User: The target is the YcgL domain-containing protein ACIAD2309, or possibly one domain of it, and the binder is a 93-residue minibinder.

Target sequence: MHCDIYRSSKKDEMYLYIARPDYPNDDVEGQDPLENVPEGIRTVFGKPTFVMHLELSQSRKLARVNVLHVLDSLQTKGFFIQMPPEGFINPSDEPEGLRGA

Starting binder: GRINATPFNLDFNQAVMALTDNRASPARAARLKRRFLRRFGRNAAARGLLRAALDGDRRAIRRYLRRLLRRLSRSDARKVADYIRIQMGVTVS

Folding the sequences together gives this model.
């Protein structure tokens, strides 16, 4: 699954993943990338800043989210919202899990 | 710095994913690593960041990321930092 990732203008470490199911054969220029994002989320998120394009698969490890939940949300809703971590503390890290990313 | 975050994040991600995924072709992984190093390898922090990422060394990732970000525009630095946070969970303050 291809997606574009945006950073929130209002909240640090809040990201929106926007599905690109027809990439690269889709035309998204001039379109509002958040058009399918519910108004409540759009208000909290604010103006999006493009970060990068990413291809996700079941084998990809992401640092703070389960990729299977991301893929499910992208397939069913067209977006995934990544909220900032509570307290933002890393008490311990699993090296093998991070290496698999 | 001369580094633009968009091509940097793309090439870095492709190299790391191909080199750390046991399903990837070794030839493709080597080609992607060479492409990254050709385009960004003059920057010692960029070389160090790739090596640290492949080793899974979080302290080294943080150290080289911090060096790299100092040489980037504010906009590019934020985008590179965003990618490393999303993919590797490493943050610099």

What is the site like?

Expert: Target strands supply hydrophobic and aromatic residues, including I5, Y15, V51, M52 and L54, along with R7 and H53. Loops add E13, R60, K61 and A63. All structures and outcomes here are a structural model's predictions, plausible but untested. Each candidate is compared with the reference, the best binder design so far.

User: What happens with M17S in the binder's helix 1 and D55N in helix 3?

Expert: The starting design has no reliable pose, so the original contacts are unknown. This candidate is expected to be a weaker binder. It loses a hydrophobic side chain and a negative charge, but its own pose is too uncertain to suggest which matters.

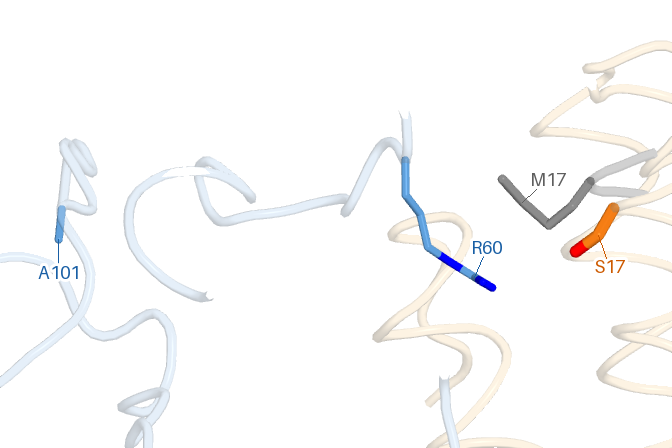
M17S is shown with target R60 and A101, with the old side chain gray, the new one orange and target residues blue. Throughout, dashed lines are the polar contacts of just the one model drawn; only those that persist from model to model count as bonds in the text.

User: What about I86L, in helix 5?

Expert: I86 has no assignable partners in the starting design. With leucine, a weaker binder is expected, and the placement stays unresolved. Leucine is the same size but branches differently, so shape may matter here.

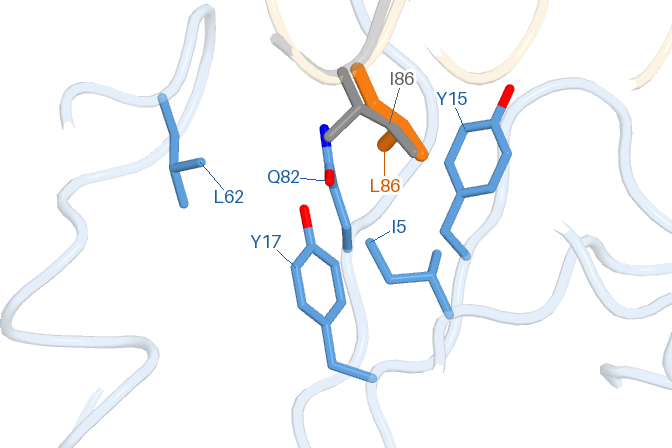
I86L appears with target I5, Y15, Y17, L62 and Q82.

User: And T20G, in helix 1?

Expert: T20's contacts are likewise unknown. The candidate is expected to be a stronger binder and becomes the reference. It has a well-defined pose, although G20 makes no consistent target contact, so the benefit may be indirect.

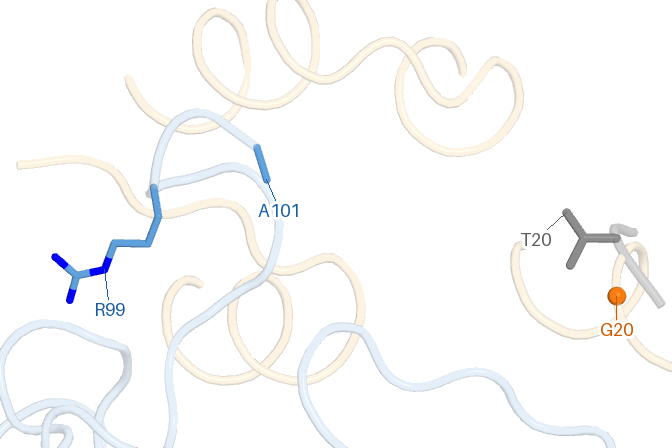
T20G is drawn with target R99 and A101.

User: How do D82L and G89Y fare together?

Expert: D82, in helix 5, forms a salt bridge with target R7, hydrogen-bonds to target Y15 and rests against that ring and target V51. The backbone of loop residue G89 hydrogen-bonds to target R64. The pair is expected to give a far weaker binder, with no dependable pose. Leucine cannot replace aspartate's polar bonds, and tyrosine may strain the loop; either could be responsible.

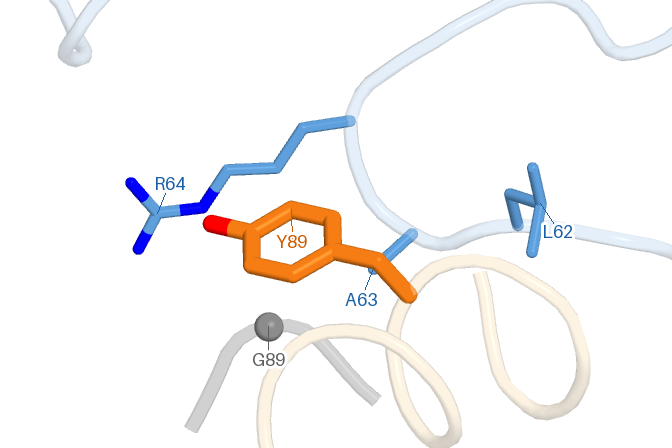
G89Y is laid onto the earlier pose with target L62, A63 and R64.

User: What do I86W and Q87W do?

Expert: I86 lies against target I5 and Y15, while Q87 hydrogen-bonds to target R60 and the backbone of target K61. Both have backbone hydrogen bonds with target A63. A much weaker binder is expected. No clear pose emerges, perhaps because adjacent tryptophans overcrowd this stretch of helix 5.

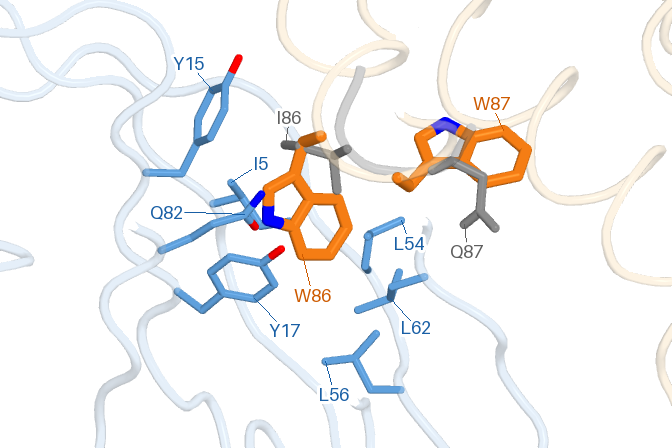
I86W and Q87W are overlaid on the earlier pose with target I5, Y15, Y17, L54 and L62.

User: And K79L with R85K, on the same helix?

Expert: K79 only grazes target F50 and V51. R85 lies against target E13 and Y15, with a salt bridge to the former and a hydrogen bond to the latter. This candidate is expected to be a far weaker binder. It cannot be placed reliably, and the loss cannot be assigned to either mutation alone.

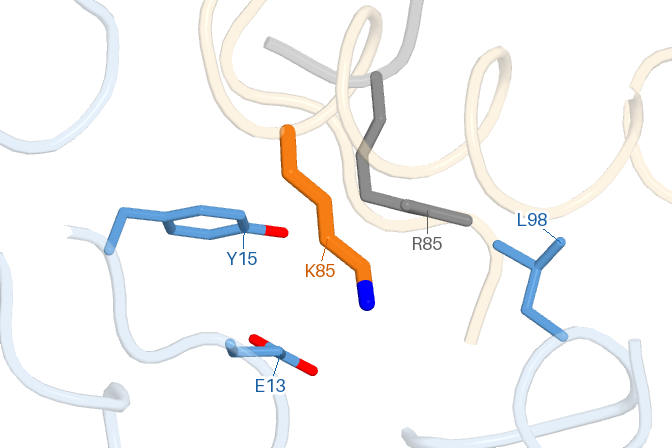
R85K is shown with target E13, Y15 and L98.

User: What about M88L?

Expert: M88, late in helix 5, just brushes target A63. Leucine is expected to make a much weaker binder, without a settled pose. So light an original contact does not explain so large a loss.

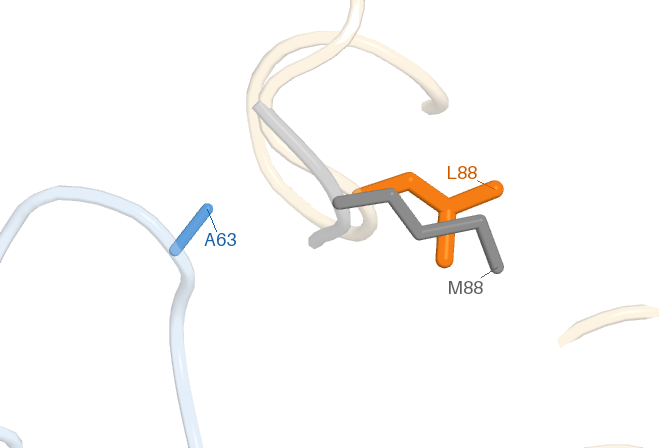
M88L is laid onto the earlier pose with target A63.

User: What follows from D82P?

Expert: D82 links helix 5 to target R7, Y15 and V51. The expectation is a far weaker binder, and the pose becomes uncertain. Losing the carboxylate is a likely cause, and proline may also distort the helix.

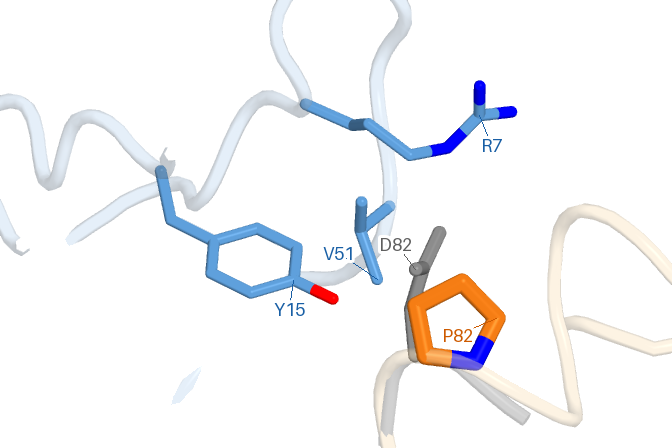
D82P is overlaid on the earlier pose with target R7, Y15 and V51.

User: How does R78Y compare?

Expert: R78, in helix 5, sits against target R7 although both are positive. The candidate is expected to be a weaker binder and lacks a trustworthy pose. Tyrosine removes the apparent repulsion, so charge alone does not explain the result.

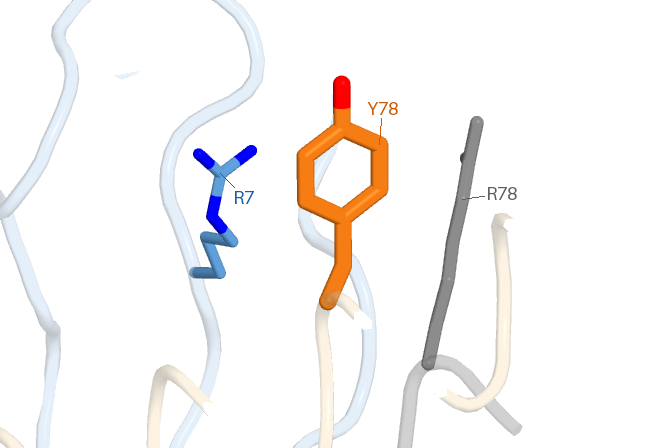
R78Y appears with target R7.

User: And M17L?

Expert: In the reference, M17 leans on target R60. Binding is expected to be about the same, and the reference stays. The pose shifts and L17 only skims target R60, suggesting that close packing here is dispensable.

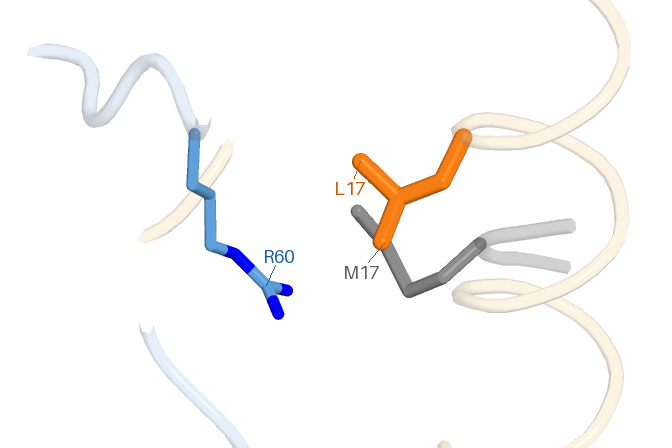
M17L is drawn with target R60.

User: What about N13H with R85V?

Expert: N13, in helix 1, hydrogen-bonds to target R60, and R85 engages target E13 and Y15. Together the mutations are expected to yield a far weaker binder, with no clear placement. Valine cannot form the salt bridge, which may contribute, but the histidine could matter too.

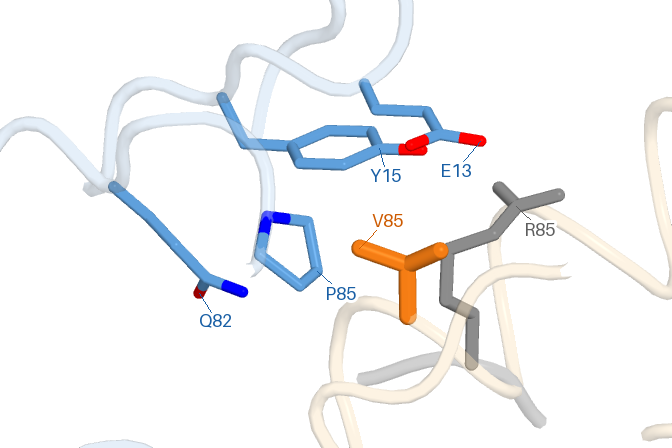
R85V is shown with target E13, Y15, Q82 and P85.

User: What does M88Y do?

Expert: M88 has only a glancing contact with target A63. This candidate is expected to be a far stronger binder, so M88Y joins T20G in the reference. Y88 also hardly reaches target A63, leaving the gain unexplained by contacts. Given leucine's result, hydrophobicity alone seems insufficient.

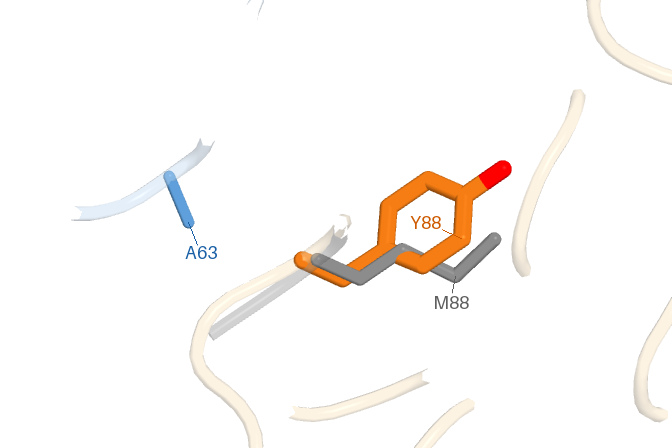
M88Y appears with target A63.

User: And D82S?

Expert: D82 still bonds to target R7 and Y15 and touches target V51. With serine, a much weaker binder is expected, and no reliable pose remains. Serine is polar but short and neutral. Every candidate replacing D82 fares badly, which suggests that the carboxylate matters.

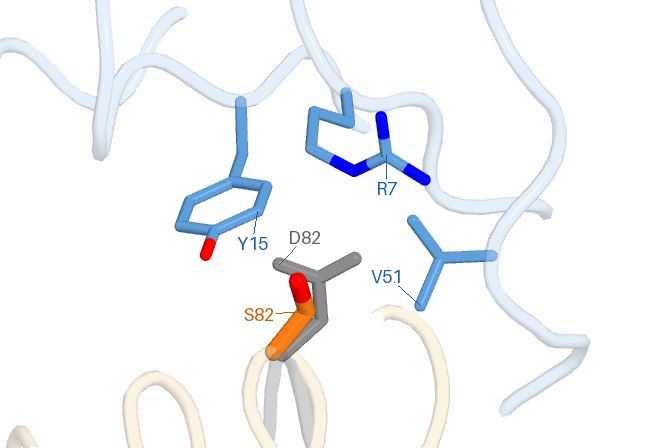
D82S is laid onto the earlier pose with target R7, Y15 and V51.

User: How about N9D?

Expert: N9, in helix 1, rests against target M52. Aspartate is expected to make a far weaker binder, whose position is unresolved. The shape hardly changes, so the cost may come from putting charge beside a hydrophobic residue or losing the amide's hydrogen-bond donor.

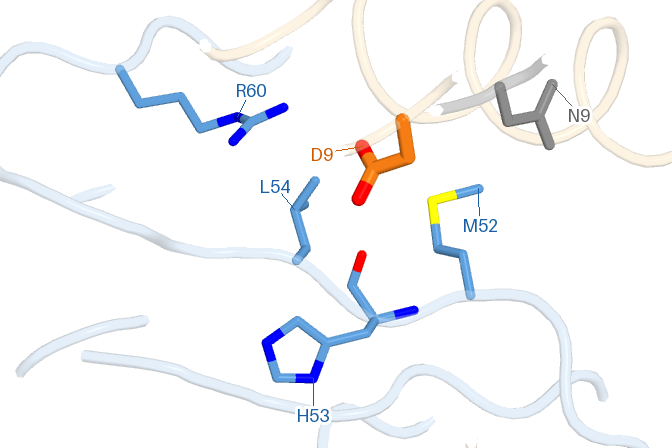
N9D is drawn with target M52, H53, L54 and R60.

User: What happens with Y83A and R85K?

Expert: On helix 5, Y83 contacts target M52. R85 bonds to target E13 and Y15 and lies near the positive target R64. The candidate is expected to be a far stronger binder, and both mutations enter the reference.

A83 still meets target M52, and K85 keeps the salt bridge to target E13 while leaving target Y15 and R64. Binder N9 gains a hydrogen bond to the backbone of target V51. Binder N13 and M17 trade target R60 for target L54 and E55, respectively, and binder Q87 loses its bond to target K61. The smaller alanine may let helix 1 settle against the strand, and lysine may ease repulsion. Neither is tested alone, and R85K also appears in the unfavorable pairing with K79L.

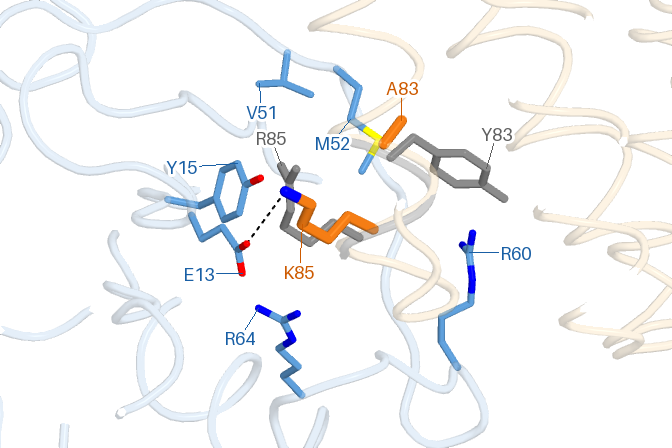
Y83A and R85K are shown with target E13, Y15, V51, M52, R60 and R64.

User: And K79V?

Expert: K79 lightly touches target T49, F50 and V51. A weaker binder is expected. V79 packs against target V51, and helix 1 picks up contacts with target F50, M52 and R60, but binder M17 leaves target E55 and binder I86 leaves target M52. That rearrangement may cost more than the added packing returns.

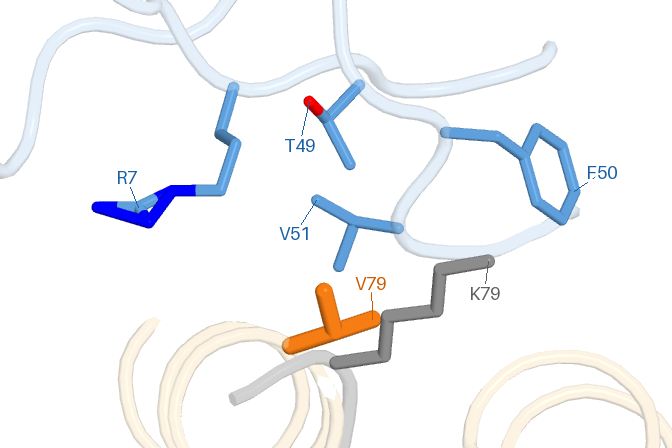
K79V appears with target R7, T49, F50 and V51.

User: What about N13H with M17E?

Expert: N13 now hydrogen-bonds to the backbone of target H53 and touches target L54, while M17 lies against target E55. This candidate is expected to be a weaker binder. H13 instead meets target M52 and E17 meets target R60, while binder I86 and Q87 lose contact with target M52. The missing backbone bond and helix 5 packing may explain it, though the mutations' effects cannot be separated.

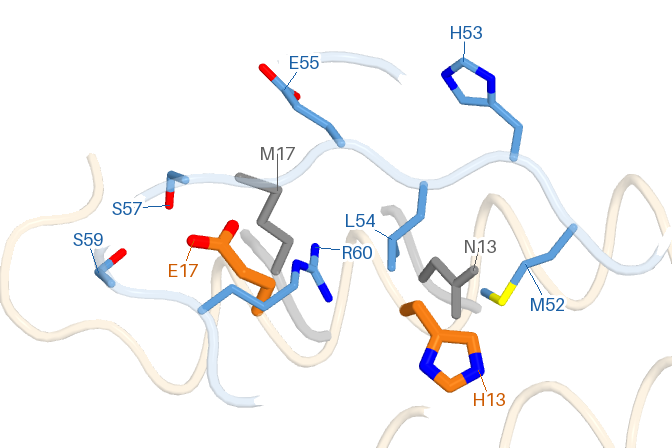
N13H and M17E are drawn with target M52, H53, L54, E55 and R60.

User: How do M17G and G20T fare?

Expert: M17 contacts target E55, and G20 has no lasting target partner. The pair is expected to give a stronger binder and is carried forward. G17 grazes target R60, T20 has no steady contact, and binder N13 gains a backbone hydrogen bond to target R60. Removing methionine may make room for that bond. Since this restores the starting threonine, glycine's value at position 20 seems to depend on its surroundings.

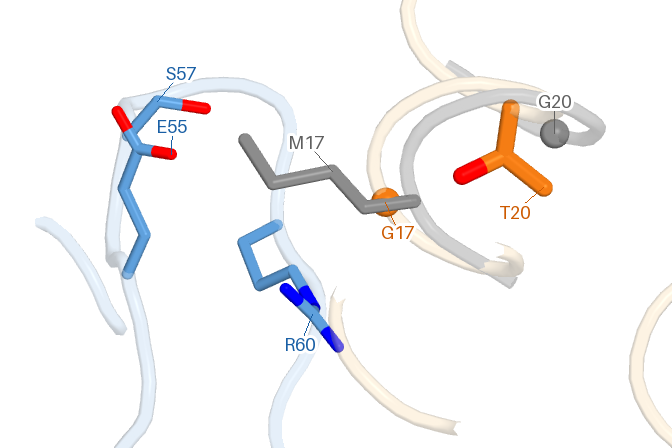
M17G and G20T are shown with target E55, S57 and R60.

User: Which design comes out best overall?

Expert: That latest reference, which differs from the start by M17G, Y83A, R85K and M88Y. It has a confidently modelled interface and is expected to be a far stronger binder than the start.

Final sequence: GRINATPFNLDFNQAVGALTDNRASPARAARLKRRFLRRFGRNAAARGLLRAALDGDRRAIRRYLRRLLRRLSRSDARKVADAIKIQYGVTVS

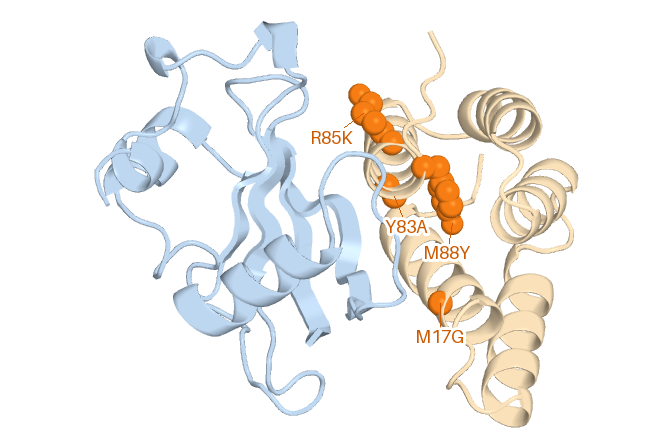
The whole final complex shows the target in pale blue, the binder in pale orange and side chains differing from the start as orange spheres.

User: What does this target want from a binder?

Expert: The predictions favor an interface carried by helices 5 and 1. On helix 5, they favor aspartate at 82 for target R7 and Y15, a positive side chain at 85 for target E13, and isoleucine at 86 against target I5, Y15 and M52. Glutamine at 87 hydrogen-bonds to target R60. A small alanine at 83 suits target M52, at least alongside lysine at 85. Tyrosine at 88 and arginine at 78 are preferred for reasons the contacts leave open.

On helix 1, they favor neutral amides at 9 and 13, which hydrogen-bond to the target backbone at V51 and H53, with binder L10 against target H53. Glycine at 17 does well when paired with threonine at 20.

The predictions argue against removing the carboxylate at 82, adding one at 9, or placing leucine at 86 or 88. They also disfavor paired tryptophans at 86 and 87, tyrosine at 78 and valine at 79.